# Reading swaps in a minibinder for phosphoribosylglycinamide formyltransferase

Target, bacterial phosphoribosylglycinamide formyltransferase: MDPLPRIRAICLDLPECSERLSHGCPTFFVRTKKSFVKYIPSGYDEPGPTIWCPAPEGVQGELVDAEPTRFFVPPYVGHSGWIGVRLDIDPDWNEFTEIIRDAYRRVAPKKLVAELD

Starting binder, the first template for swaps: PRLSPAEREDLGENVYYFIYIGAWEYAEENGDEDDDEDISEERWAAAAEVVLRRYVREFGGDVDALRALYLEVAAQ

Here is the predicted structure of the unmutated complex.
């Protein structure tokens, strides 16, 4: 099953989210400026599709340590606390929704984050 | 001496994300108050320049060439 449409639906439901290709990958932005989810096709990082997104402080290490088959430190952005998420290993779409919403909260203006309540 | 296509692509991605994320972090740390307003192009450019020079200090390279590479990748 192609996870991109579900990722897109989750992201575009968030206030003032837009999508464009960035470096050939579907990427989701708040107010066209701050990206919070990058969709990575199969075979780039991992055998299956993934996303990269910022995580709350300390969460990257916790998730990777607890479930290294599902979570990883992505290239280029891992230094900034972003996390890689396997979309094809025992997928939990409620979990993915909450991960994406947390990524949004990390980058979006506070007024927009308040709309998530 | 010359970078392979793969090495240039990797350098471009590394420079792009270092500056992109770093500029947002710099602007937040040096902004007035709340980040509820869109960053001005002037503030973004200033932050990006600071971070580009941090990149050069840390990893080396020609600042003008890396700036051009950043802009090229950012336009993708």
């Amino acid at each position: 099953m192609d996870p991109l449409p579900r990722i897109r639906a989750i992201c575009l439901d968030l206030p003032e989210c837009s999508e464009r290709l960035s470096h050939g990958c579907p990427t989701f932005f708040v107010r066209t400026k701050k990206s919070f989810v990058k969709y990575i096709p199969s075979g780039y990082d991992e055998p299956g599709p993934t996303i990269w997104c910022p995580a709350p402080e300390g969460v990257q290490g916790e998730l990777v340590d607890a479930e290294p088959t599902r979570f990883f430190v992505p290239p280029y952005v891992g230094h900034s606390g972003w996390i890689g998420v396997r979309l094809d290993i025992d997928p939990d779409w409620n979990e993915f929704t909450e991960i994406i919403r947390d990524a949004y909260r990390r980058v979006a203006p506070k007024k927009l984050v308040a709309e998530l309540d | 001496p010359r970078l392979s296509p793969a090495e240039r692509e990797d350098l471009g991605e590394n420079v792009y994300y270092f500056i992109y994320i770093g500029a947002w972090e710099y602007a937040e740390e040096n902004g007035d108050e709340d980040d509820d307003e869109d960053i001005s192009e002037e503030r973004w450019a200033a932050a990006a320049e600071v971070v580009l020079r941090r990149y050069v200090r840390e990893f080396g390279g020609d600042v003008d060439a890396l700036r051009a590479l950043y802009l090229e990748v950012a336009a993708q």

Nothing here is measured in a lab: the structures are computed, and each effect is predicted from the modelled interface.

## Design 1

Is there any binding benefit from I21->Q with E25->F?

Prediction: None, the pair is a liability. In binder helix 1, I21 nestles against target V77, S80 and W82, while E25 only grazes target S80. The variant cannot be placed reliably, perhaps because polar glutamine suits that largely hydrophobic patch poorly.

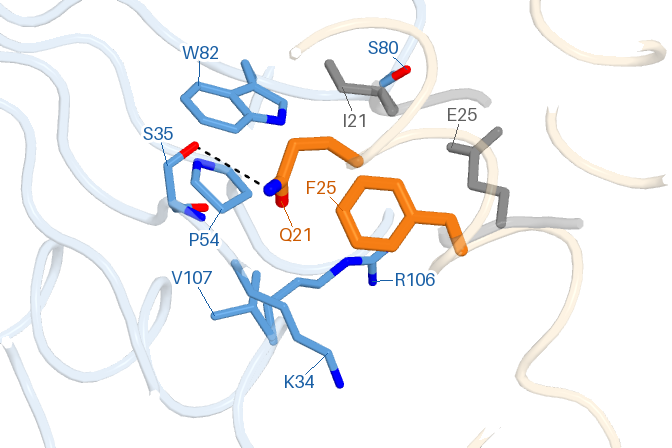
I21->Q and E25->F near target S80 and W82, with old side chains gray, new ones orange and target residues blue. These views use one predicted model apiece and draw its polar contacts as dashes; the discussion ignores those that don't recur across predictions.

## Design 2

Which label fits W24->V with D36->R: beneficial, detrimental or neutral?

Prediction: Detrimental. Binder W24 lies against target K33 and K34, while loop residue D36 meets target R31, P109 and K111. No dependable pose emerges. Valine offers less surface, and arginine may be repelled by these positive neighbours.

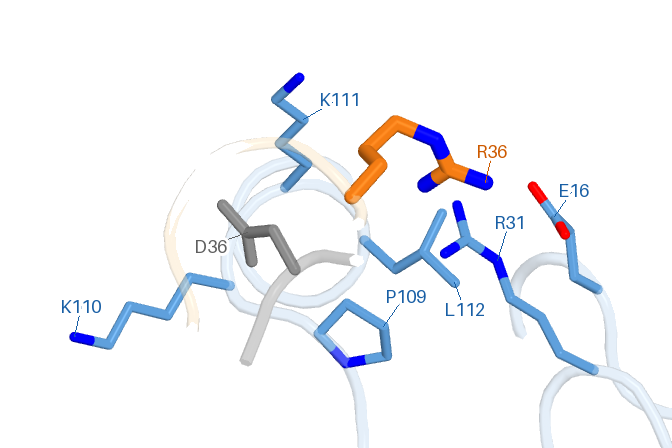
D36->R, overlaid on the template's pose, near target R31, K110 and K111.

## Design 3

Is binding tighter or looser after Y16->Q with D36->Q?

Prediction: Looser. The binder gives up a helix 1 ring that rests on target H23 and a negative charge near target K111. Either loss could matter, and the new contacts are uncertain.

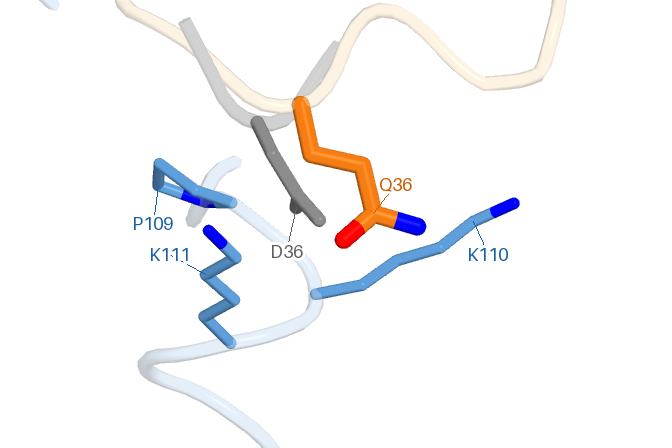
D36->Q, overlaid on the template's pose, beside target P109, K110 and K111.

## Design 4

Does binding gain anything from Y16->T with D38->H?

Prediction: No, it suffers. Binder D38 only brushes target R31 and K33, so suspicion falls on losing the ring against target H23, though there is no trustworthy pose to check.

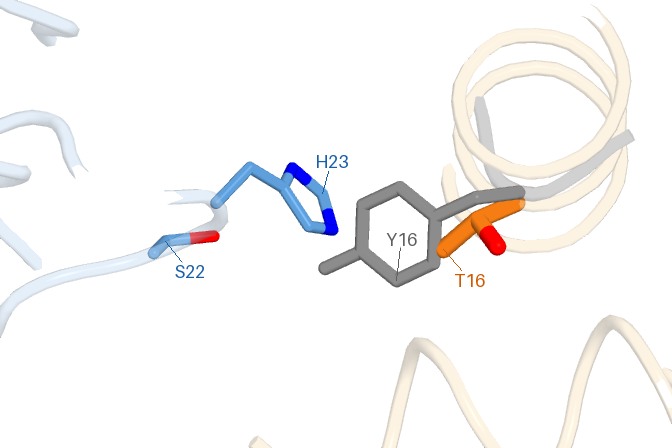
Y16->T, overlaid on the template's pose, beside target S22 and H23.

## Design 5

Is D10->L with D36->E beneficial, detrimental or neutral?

Prediction: Detrimental. Leucine cannot reproduce binder D10's hydrogen bond to target Y76, while glutamate keeps the loop's charge but reaches farther. The binder's placement is unresolved, and either swap could be responsible.

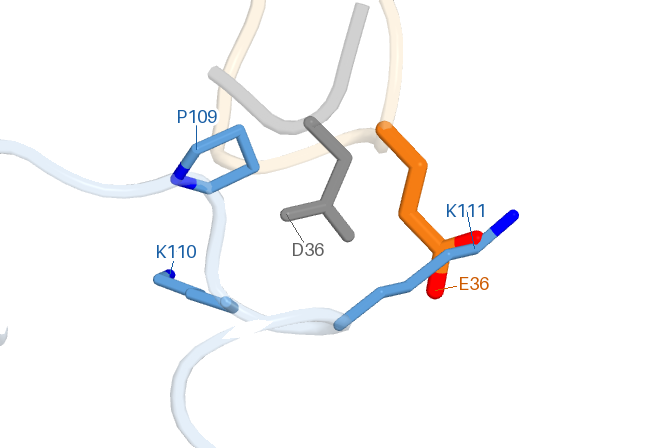
D36->E, overlaid on the template's pose, near target P109 and K111.

## Design 6

Tighter or looser binding after D10->M with Y17->E?

Prediction: Looser. Binder Y17 hydrogen-bonds to target K38 and touches target H23, Y76 and V77. No convincing pose remains, plausibly because glutamate lacks that ring and methionine cannot mimic binder D10's hydrogen bonding.

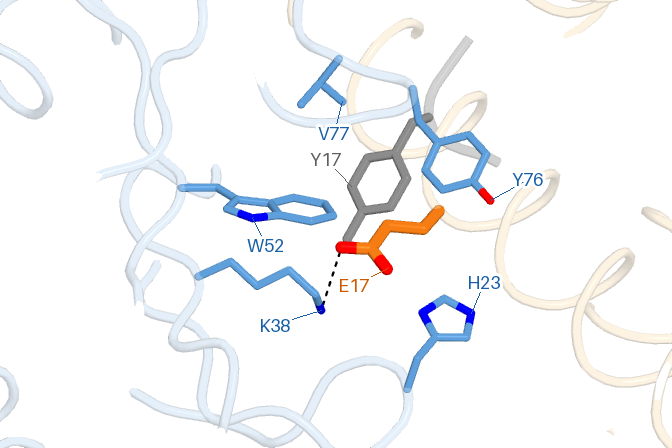
Y17->E among target H23, K38, Y76 and V77.

## Design 7

Any binding benefit from E13->D with E28->D?

Prediction: No benefit, no harm. The shorter binder D13 loses target H23 but still touches target Y76, and binder D28 keeps the salt bridge to target K34. New loop hydrogen bonds to target R31 and T32 may compensate. The starting binder remains the template.

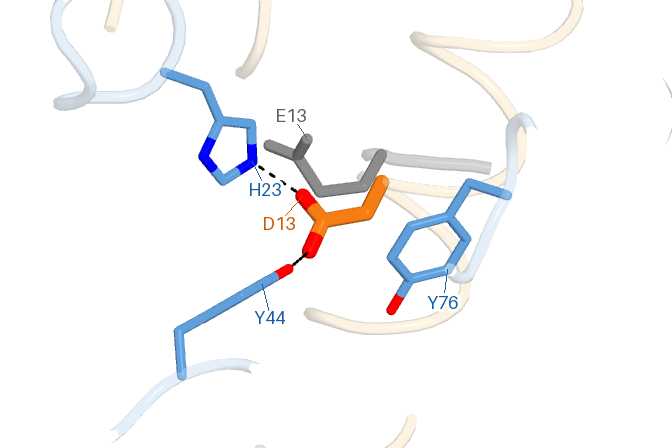
E13->D near target H23, Y44 and Y76.

## Design 8

Which describes N14->I with Y17->W: beneficial, detrimental or neutral?

Prediction: Detrimental. Both original binder residues lean on target Y76, and the variant finds no reliable fit. Tryptophan may be too bulky, and it lacks tyrosine's hydroxyl for bonding to target K38, but isoleucine could share the blame.

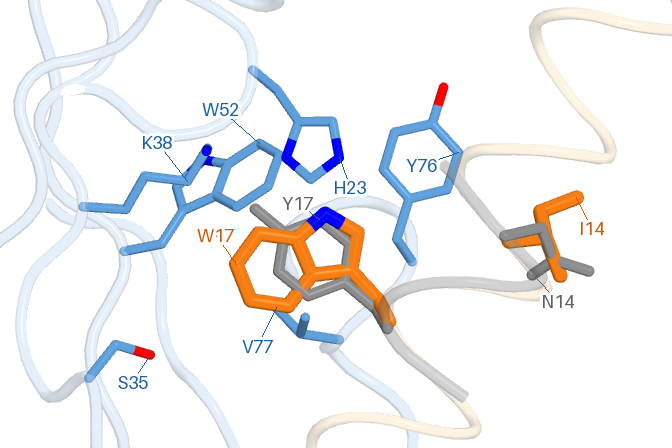
Y17->W and N14->I near target K38, Y76 and V77.

## Design 9

Does E13->L with E41->D make binding tighter or looser?

Prediction: Tighter. Binder L13 forfeits a hydrogen bond to target H23 but keeps nonpolar contact with that ring and target Y76. In helix 2, binder D41 adds a salt bridge to target K33, and binder D38 gains hydrogen bonds to target T32. Either swap may help, and both enter the template.

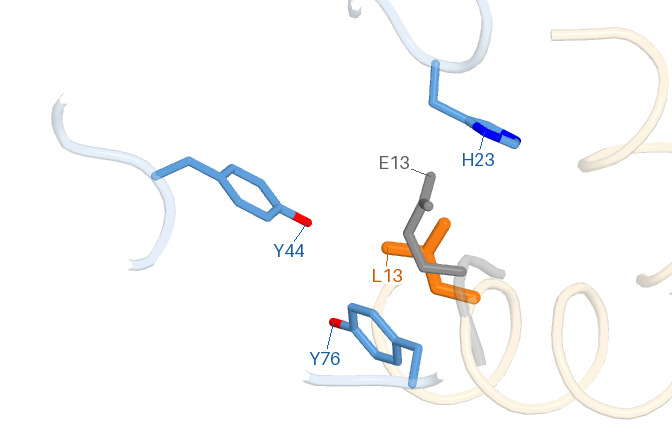
E13->L beside target H23 and Y76.

## Design 10

Is there a binding benefit from S40->H with Q76->V?

Prediction: None, this is a liability. Binder H40 loses serine's faint contact with target K33, and terminal V76 only skims target H23, where glutamine sits closely. The binder loop also loses bonds to target T32 and K111. Which loss matters is unclear.

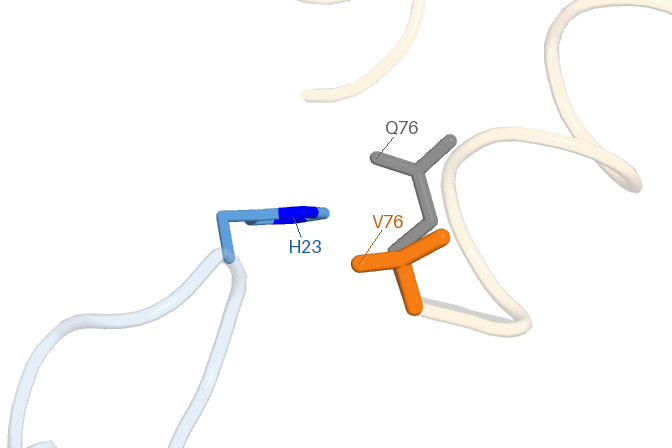
Q76->V beside target H23.

## Design 11

Beneficial, detrimental or neutral: which fits D38->P with V73->F?

Prediction: Neutral. Binder P38 drops aspartate's contacts with target R31 and T32, and neighbouring loop bonds to target K33 and K111 vanish. In helix 3, binder F73 retains the backbone hydrogen bond to target H23. The lost bonds may be dispensable, or phenylalanine may offset them. The template stands.

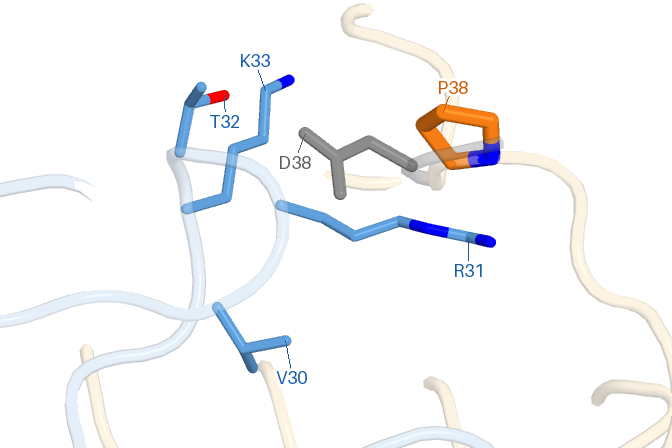
D38->P near target R31, T32 and K33.

## Design 12

Is binding tighter or looser with E9->R and V73->F?

Prediction: Tighter. Binder R9 lightly reaches target H23 and Y44, where glutamate has no lasting contact, and binder F73 keeps valine's backbone bond to target H23. These small changes do not clearly explain the gain. Both swaps join the template.

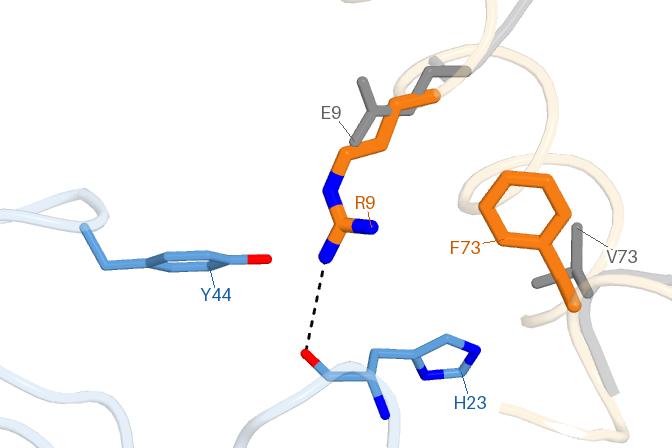
V73->F and E9->R near target H23 and Y44.

## Design 13

Does binding benefit from Y20->F with I21->S?

Prediction: No, they are a liability. Lacking the hydroxyl, binder F20 loses hydrogen bonds to target K33 and S35. Small, polar binder S21 no longer covers target V77 and W82, a plausible cost in buried hydrophobic surface.

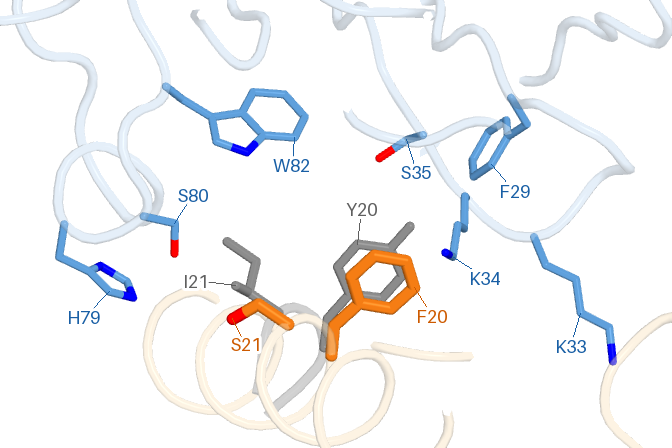
Y20->F and I21->S near target K33, S35, S80 and W82.

## Design 14

Is I21->Q with D35->Q beneficial, detrimental or neutral?

Prediction: Detrimental. Binder Q21 still touches target V77 and hydrogen-bonds to target S80, but leaves target W82. Binder position 35 makes only glancing contact either way. Every design replacing binder I21 fares worse, suggesting that this patch prefers a hydrophobic partner.

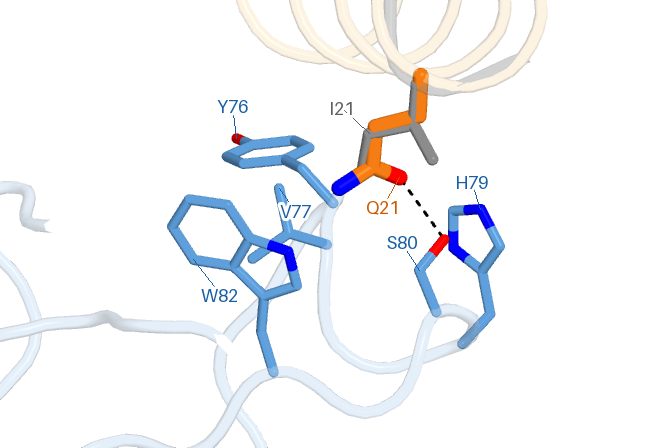
I21->Q beside target V77, S80 and W82.

## Design 15

Tighter or looser binding after D10->Y with I39->D?

Prediction: Looser. Binder Y10 touches target Y76 without aspartate's hydrogen bond, and binder D39 loses the backbone bond to target K33. That backbone bond also disappears in neutral design 11, so the cost may lie at position 10 or in losing isoleucine's side chain.

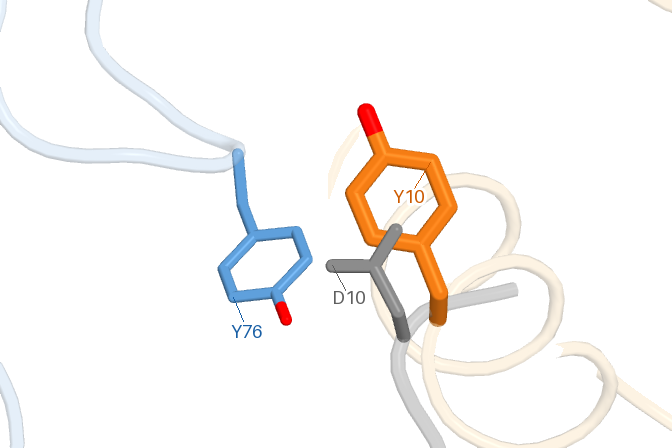
D10->Y beside target Y76.

## Design 16

Any binding benefit from Y20->E with D38->P?

Prediction: Neither benefit nor harm. Both binder positions disengage, giving up hydrogen bonds to target T32, K33 and S35. The contacts do not explain this tolerance, but it hints that I21->S is the costlier swap in design 13. The template is unchanged.

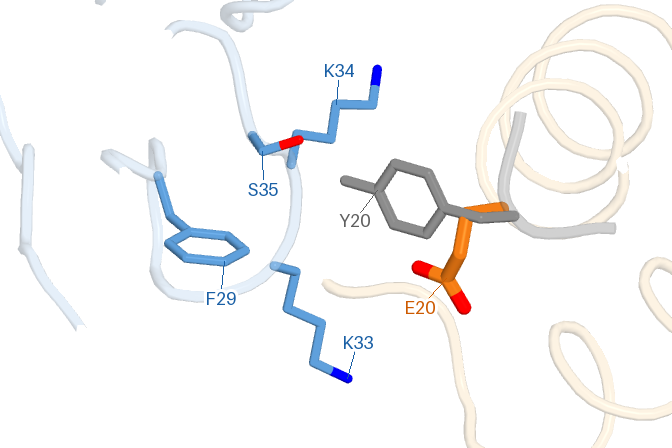
Y20->E near target F29, K33, K34 and S35.

## Design 17

Which label suits D32->L with W44->F: beneficial, detrimental or neutral?

Prediction: Beneficial, by a large margin. Neither binder position, 32 in the loop or 44 in helix 2, holds a lasting target contact before or after. Elsewhere, binder E33 gains a salt bridge to target K34, and binder Q76 loses a backbone bond to target H23. The effect may be indirect, through how the loop settles. Both swaps enter the template.

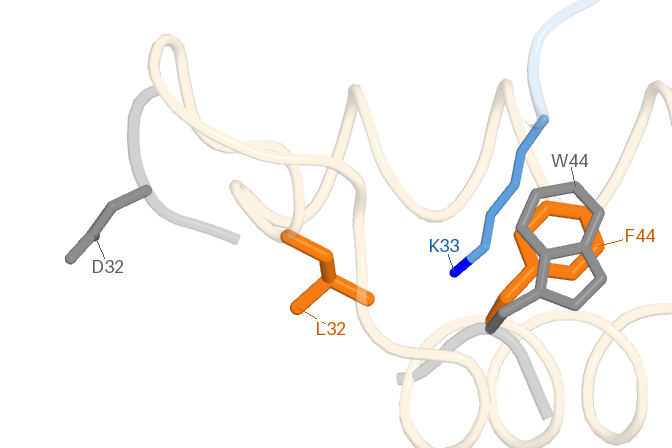
W44->F and D32->L, shown with target K33.

## Design 18

Is binding tighter or looser after R9->P with Y17->I?

Prediction: Much looser. Binder P9 loses the hydrogen bond that arginine now makes to the backbone of target H23, and proline may distort helix 1. Binder I17 still meets target Y76 but loses target K38 and V77. Neither swap is kept.

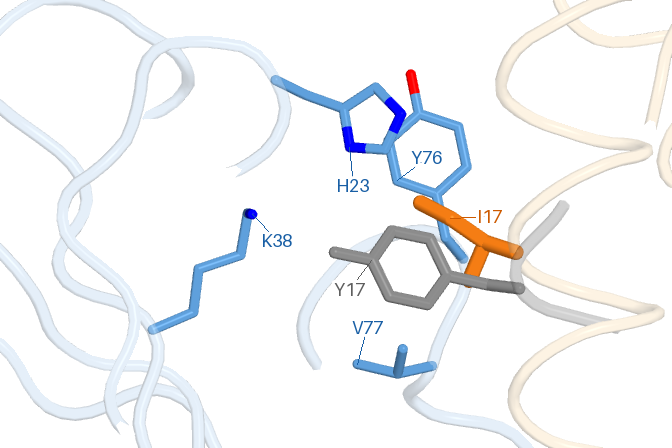
Y17->I among target H23, K38, Y76 and V77.

## What this target wants

Design 17 ranks highest, with predicted binding far better than the start's. It carries E9->R, E13->L, D32->L, E41->D, W44->F and V73->F.

Its sequence: PRLSPAERRDLGLNVYYFIYIGAWEYAEENGLEDDDEDISDERFAAAAEVVLRRYVREFGGDVDALRALYLEFAAQ

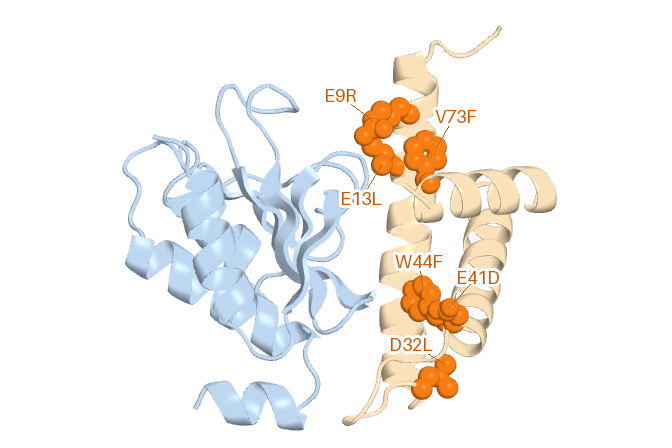
The final complex, target pale blue and binder pale orange, with side chains that differ from the start as orange spheres.

Because the swaps come in pairs, preferences at single positions are inferences. The predictions favor an interface carried by binder helix 1: tyrosine at 17 for target K38, Y76 and V77, hydrophobic isoleucine at 21 for target V77 and W82, and aspartate at 10 to hydrogen-bond with target Y76. They also favor keeping aromatic rings at binder 16 and 24, with leucine at 13 and arginine at 9 near target H23, which binder F73 holds through its backbone.

Opposite target K34, K111 and K33, the predictions favor the acidic binder residues E33, D36 and D41, with L32 and F44 together apparently helping indirectly. Binder Y20 and D38 look replaceable despite their hydrogen bonds. The predictions disfavor designs that put a polar residue at binder 21, replace D10, Y17 or D36, strip the rings from 16 or 24, or bring proline into helix 1.